Researcher: How does a small protein hold on to a surface that mixes threonines and histidines with charged side chains and exposed hydrophobic ones? Any polar group it covers must give up water and needs something in return. Our target is a transferase from Streptomyces sp. NBC_00210, and the design is an 83-residue minibinder.

Target: MIGRPDGPSPDGGITVGTRTALGDHLVAEGGGGLAIGADVTLGDAVTITTSTHEHRTPGRPWTAAPVYIATGVVVGDGATIVGPVRIGAGATIAPDAVVTRSVASGETSKGIFG

Starting binder: HVRRRSSRRGYIVLYSEEKDTILIVLLARVREGDEEGERELDEFIDELLRRSNVEVRDVGLIEISEEELREMIREIREFIASL

Modeller: The structures and binding effects here are computed, so treat them as plausible estimates rather than measurements. Each mutant is compared with the parent sequence, the best design up to that point. Residues belong to the binder unless I call them the target's.

Researcher: What does R57Y do in strand 4?

Modeller: It is predicted to stabilize the complex and enters the parent sequence. Arginine only grazes target T100, whereas tyrosine rests against target V82 and T100. A flat ring probably covers these short, branched side chains better than a flexible, charged chain does.

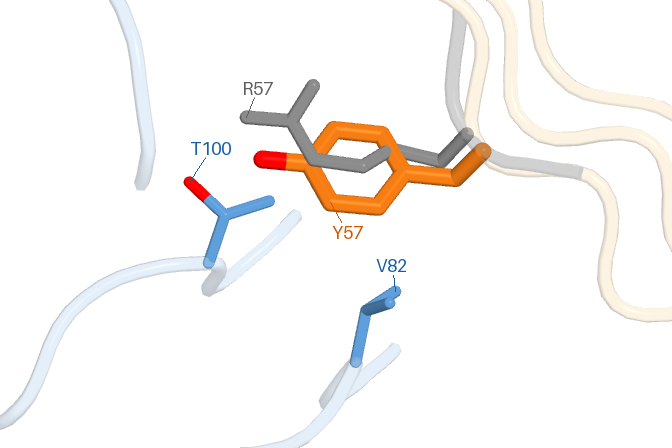
R57Y beside target V82 and T100, with the old side chain gray, the new one orange and target residues blue. Throughout, dashed lines are the polar contacts of just the one model drawn; the discussion ignores those that don't recur across predictions.

Researcher: And the loop mutations V2F/R4K/R29I?

Modeller: They are predicted to be harmful. In the parent sequence, V2 touches target F113 and R4 hydrogen-bonds to the backbone of target D96. Replacing R29 removes a positive charge near target R4, but any relief seems outweighed. The mutant has no reliable placement, so the cause stays open.

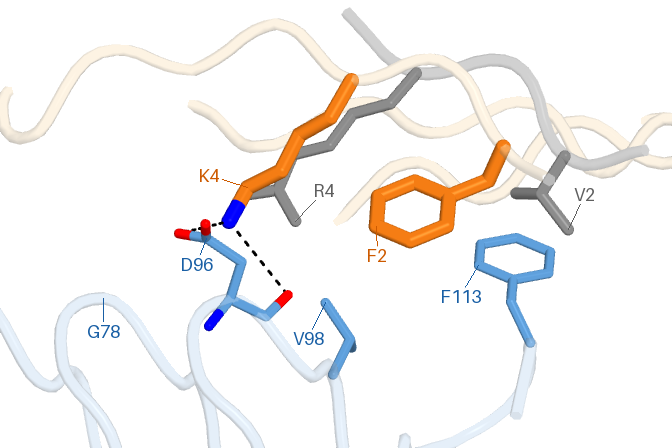
R4K and V2F with target D96, V98 and F113.

Researcher: What about E17D/L23V/L27F/E36R?

Modeller: This is a better predicted binder and becomes the parent sequence. In strand 3, V23 keeps leucine's contacts with target I112 and F113, while loop residue 27 moves from target T47 to T80. Positions 17 and 36 make no lasting contact. Improved hydrophobic fit is plausible, but no mutation is isolated.

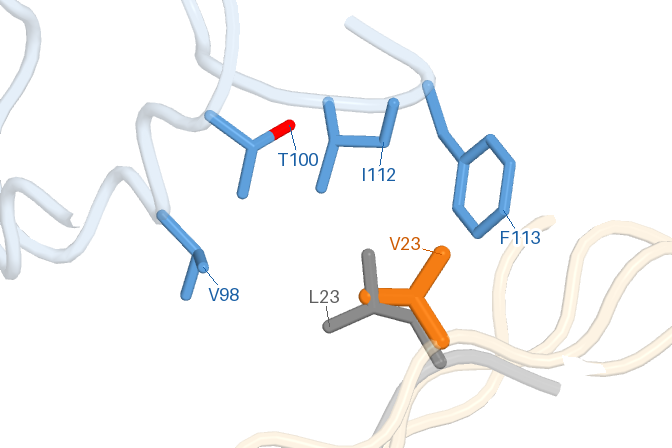
L23V with target V98, T100, I112 and F113.

Researcher: How does I12T/D42W/I45Y/D58Q fare?

Modeller: It is predicted to destabilize the complex greatly. In the parent sequence, I12 meets target V98, D42 pairs with target R60, I45 touches target H55, and D58 hydrogen-bonds to target H53 and H55. Disturbing them all may be too much, though the mutant's position is too uncertain to tell.

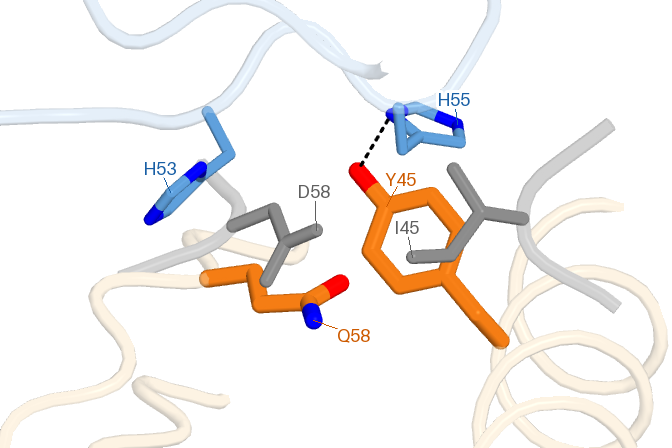
D58Q and I45Y with target H53 and H55.

Researcher: And I45Y/L49E, both in helix 1?

Modeller: That gives a poorer predicted binder. Y45 still touches target H55, and E49 turns marginal contacts into a hydrogen bond with that histidine and a salt bridge with target R56. However, D58 loses its side-chain hydrogen bonds to target H53 and H55, which may offset those gains.

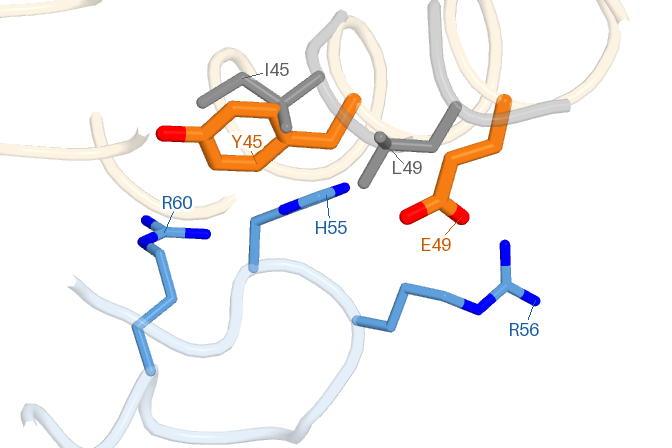
L49E and I45Y with target H55, R56 and R60.

Researcher: What happens with S16D/E67R?

Modeller: The pair is predicted to be very harmful. Residue 16, in strand 2, loses contact with target F113, as do L14, K19 and T21. Position 67 in helix 2 has no steady contact either way, so I suspect the cost of putting a carboxylate beside a hydrophobic ring.

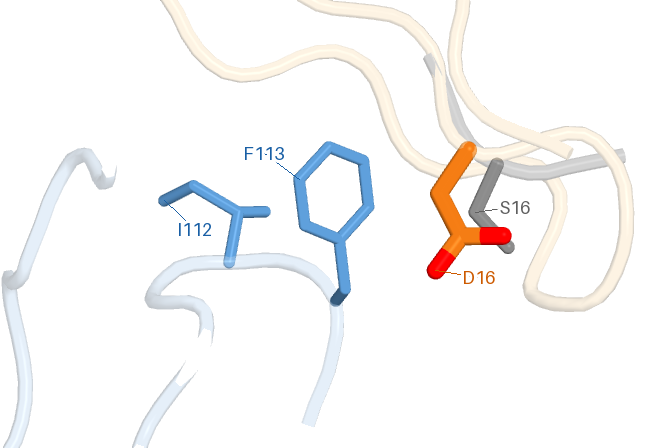
S16D with target I112 and F113.

Researcher: And Y57L/V59W/L61A?

Modeller: It is a far poorer predicted binder, with no trustworthy pose. The mutations remove the ring lying on target V82 and T100, enlarge the loop valine against target T49, and shorten the leucine touching target E29 and T49. Both crowding and lost packing could contribute.

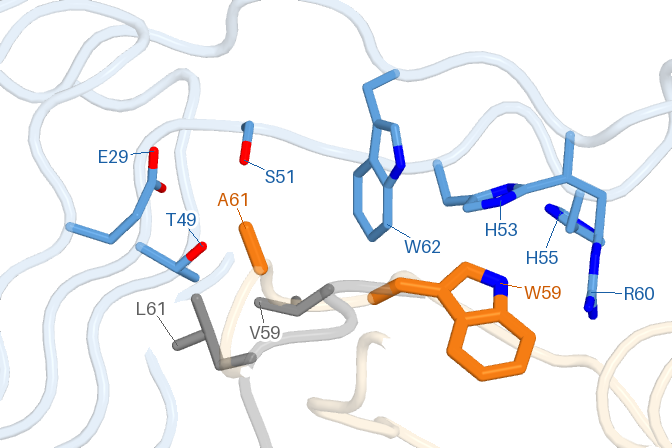
V59W and L61A with target E29, T49 and H53.

Researcher: What about S16D/D58S?

Modeller: Strong destabilization of the complex is predicted. S58 keeps the backbone pairing with target H53 but lacks aspartate's side-chain hydrogen bonds. Residue 16 again parts from target F113, strengthening the suspicion that charge is unwelcome there.

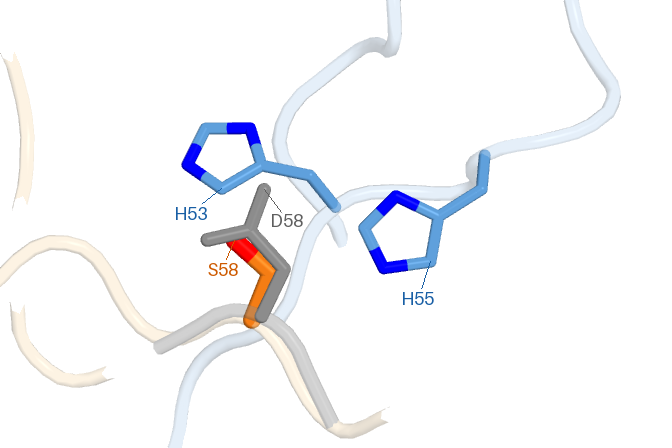
D58S with target H53 and H55.

Researcher: And D42L alone?

Modeller: It is predicted to be harmless, with no clear gain, so the parent sequence keeps D42. Leucine in helix 1 still leans on target R60 without the salt bridge. That charge pair therefore seems dispensable, or compensated by packing.

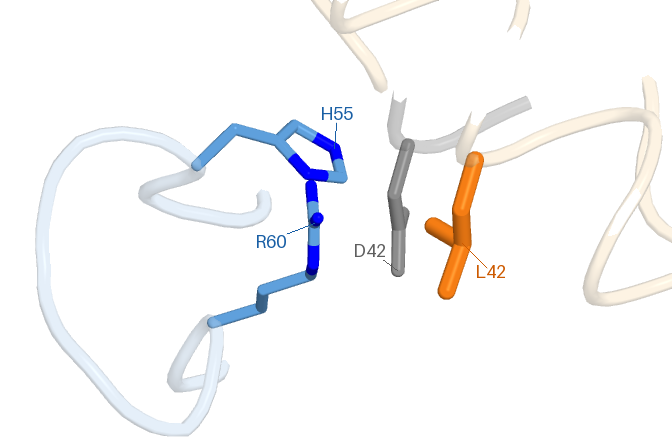
D42L with target H55 and R60.

Researcher: What comes of L14I/Y15H/I45V/E55D?

Modeller: A much poorer predicted binder. I14 and V45 keep their predecessors' partners, and H15 gives up only a faint touch on target F113. In strand 4, D55 loses the salt bridge to target R101, perhaps because aspartate is one carbon shorter, although the other mutations may share the blame.

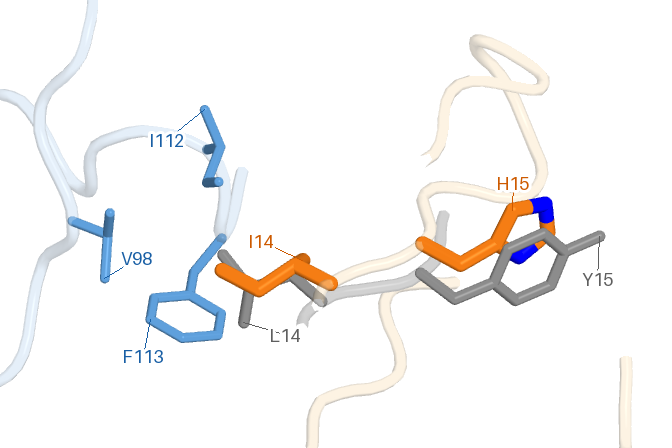
L14I and Y15H with target V98, I112 and F113.

Researcher: And I12L/F27S/G60Y?

Modeller: These are predicted to be very harmful, and the binder cannot be placed with confidence. They reshape the side chain on target V98, remove the ring on target T80, and add bulk at a loop glycine whose backbone bonds to target R4. Any of these could matter.

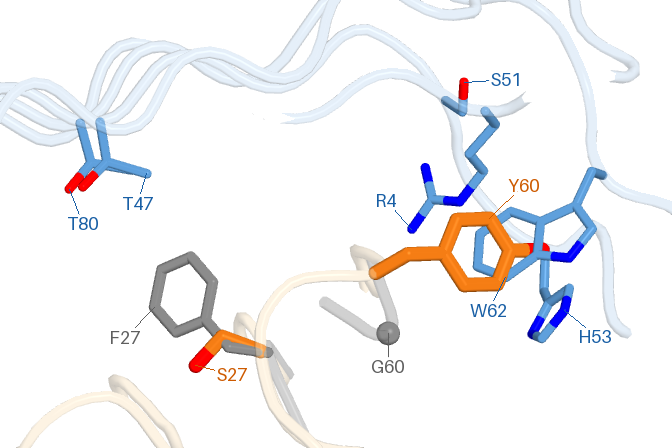
G60Y and F27S laid onto the parent sequence's pose, with target R4, T47, H53 and T80.

Researcher: How about I45S/Y57E?

Modeller: It is predicted to destabilize the complex severely, and no dependable pose emerges. Small, polar serine replaces the isoleucine against target H55, and a carboxylate replaces the ring on target V82 and T100. Loss of nonpolar surface is a reasonable explanation.

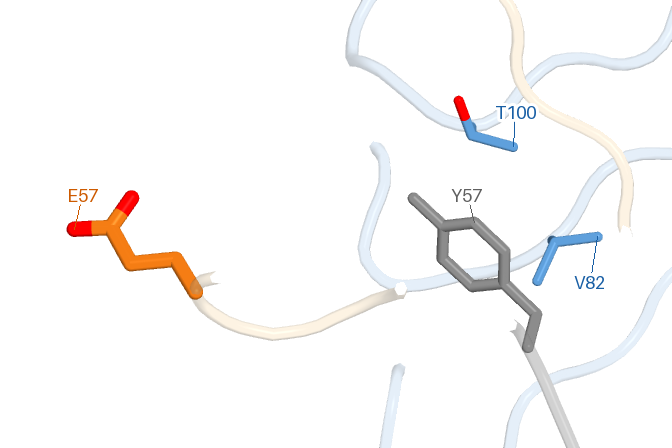
Y57E laid onto the parent sequence's pose, with target V82 and T100.

Researcher: And L14G/K19Y?

Modeller: The pair is predicted to be helpful and joins the parent sequence. G14 in strand 2 gives up most of leucine's packing on target V98 and F113, while loop residue 19 moves from target F113 to R101 and I112. I12 now reaches target F113, and S16 hydrogen-bonds to the backbone of target I112. Removing bulk may let this region settle differently, or the tyrosine may drive the gain.

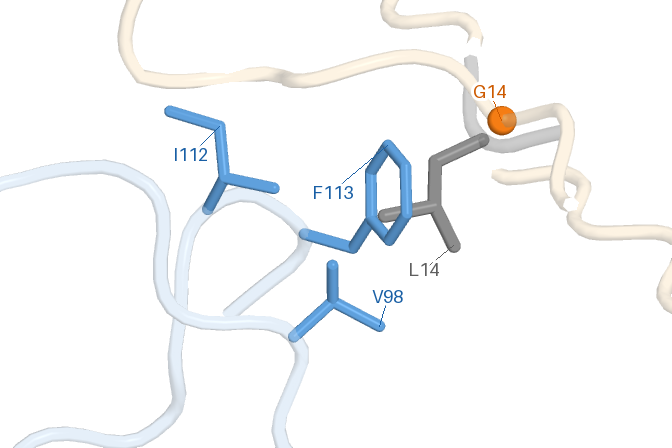
L14G with target V98, I112 and F113.

Researcher: What does V30P/L49E/I64V do?

Modeller: It is predicted to stabilize the complex, and all three are carried forward. E49 trades packing on target H55 for a salt bridge with target R56. Nearby, D46 gains a hydrogen bond to target H55, and D58 pairs with target R60. In the loops, P30 just brushes target R60 and V64 makes no steady contact. Since L49E also appears in a poorer mutant with I45Y, its value may depend on its surroundings.

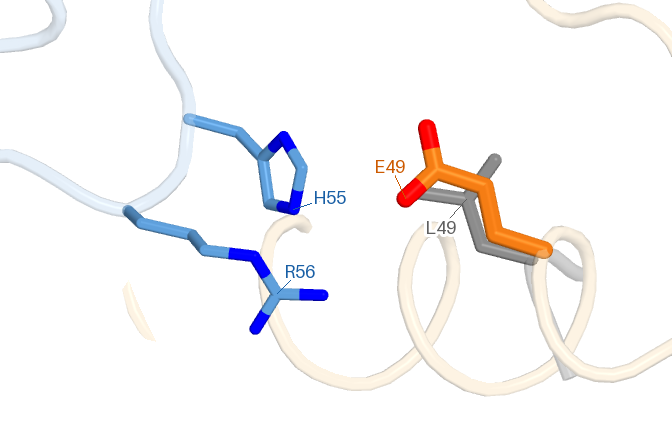
L49E with target H55 and R56.

Researcher: And L41W/E55D/G60L?

Modeller: This mutant is a far poorer predicted binder. W41 in helix 1 scarcely reaches target R60, which leucine packs against. L60 touches target H53 and R60 but loses glycine's backbone bond to target R4. D55 again misses target R101, suggesting that reach matters as well as charge.

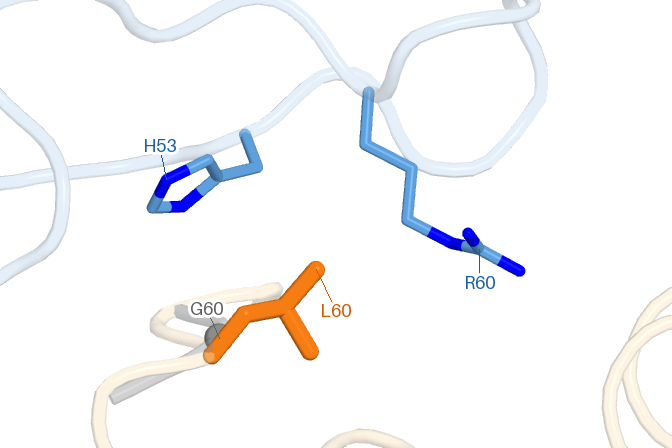
G60L with target H53 and R60.

Researcher: What about R5H/F27Y/Y57F/G60K?

Modeller: Together they are predicted to be harmful. H5 in strand 1 loses arginine's contact with target F113 and its bond to the backbone of target D96. F57 keeps its packing but has no hydroxyl to bond with target R101. Y27 and K60 preserve the earlier contacts, so positions 5 and 57 are likelier causes.

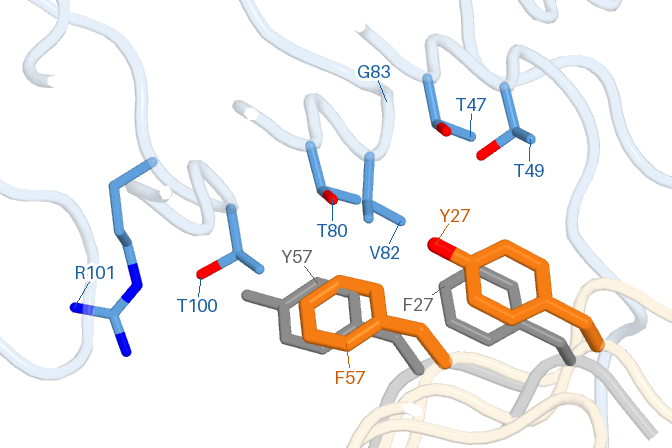
Y57F and F27Y with target T49, V82, T100 and R101.

Researcher: And D42N/D46G/E55P?

Modeller: The complex is predicted to be much less stable. N42 stays against target H55, but G46 loses the links to target H55 and R56, and P55 loses the bridge to target R101. E18 picks up that arginine, apparently without compensating. Glycine in a helix and proline in a strand may also weaken the fold.

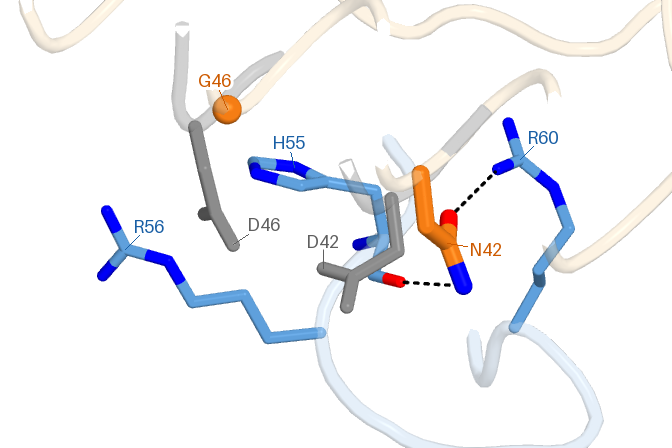
D42N and D46G with target H55, R56 and R60.

Researcher: How does I12Y/D58F do?

Modeller: It is predicted to be very harmful. Y12 gains a hydrogen bond to target T80 but leaves target F113. F58 keeps the backbone pairing with target H53 but cannot form the salt bridge to target R60. R5 and G60 also lose contacts, so the rings may displace their neighbors.

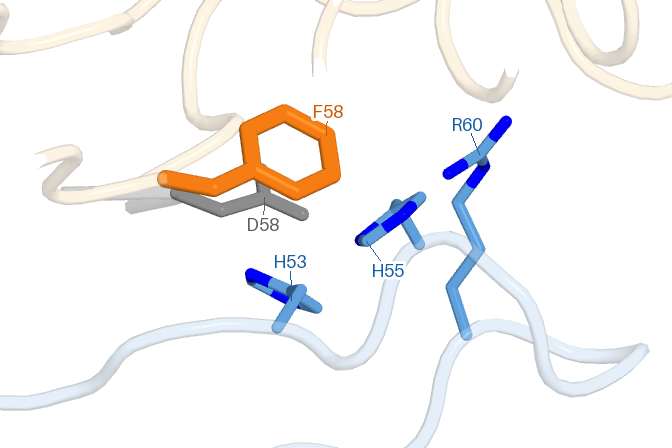
D58F with target H53, H55 and R60.

Researcher: And I12K/R29E/D58E?

Modeller: That is a much poorer predicted binder. E58 retains aspartate's partners, and E29 removes the like charge near target R4. K12, however, exchanges packing on target T80, V98 and F113 for hydrogen bonds to target G78 and T80. Losing that hydrophobic contact is the likeliest cost.

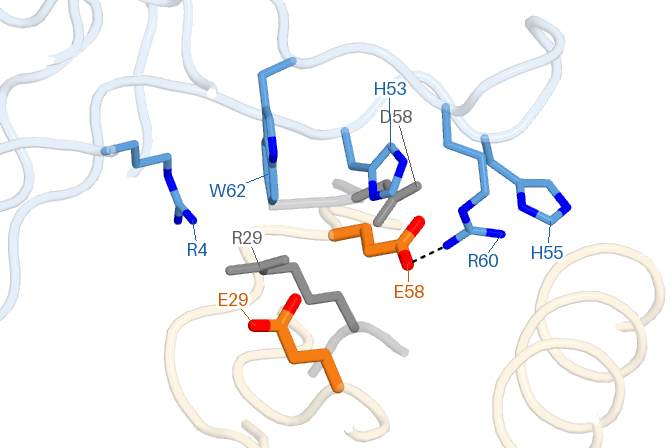
D58E and R29E with target R4, H53, R60 and W62.

Researcher: Which design comes out best overall?

Modeller: The one combining R57Y, E17D/L23V/L27F/E36R, L14G/K19Y and V30P/L49E/I64V. It is a far better predicted binder than the start, with a confidently modelled interface.

Its sequence: HVRRRSSRRGYIVGYSDEYDTIVIVLFARPREGDERGERELDEFIDELERRSNVEVYDVGLIEVSEEELREMIREIREFIASL

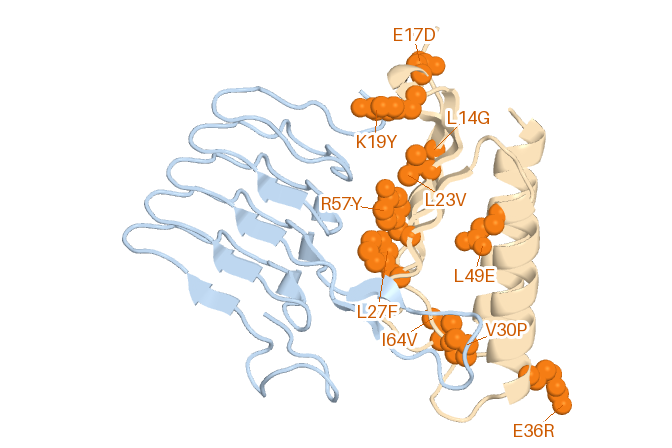
The whole final complex, with the target pale blue, the binder pale orange and side chains that differ from the start as orange spheres.

Researcher: So what does this target want from a binder?

Modeller: The predictions favor nonpolar cover for its hydrophobic patch: I12 on target T80, V98 and F113, and V23 on target I112 and F113, supported by R5, a small uncharged residue at 16, and G14 paired with Y19. Tyrosine at 57, over target V82 and T100 and bonded to target R101, is the only gain traced to a single mutation.

Around the target's arginines, they favor acids with enough reach: D46 and E49 for target R56, E55 for target R101, and D58 for target R60. I45 covers target H55, while the backbones of D58 and V59 bond to target H53 and that of G60 to target R4. Position 42 tolerates leucine.

They disfavor charge at 12, 16 or 57, a shorter acid at 55, and bulky replacements at 58 to 60. Those warnings come from combined mutations, so each remains an inference.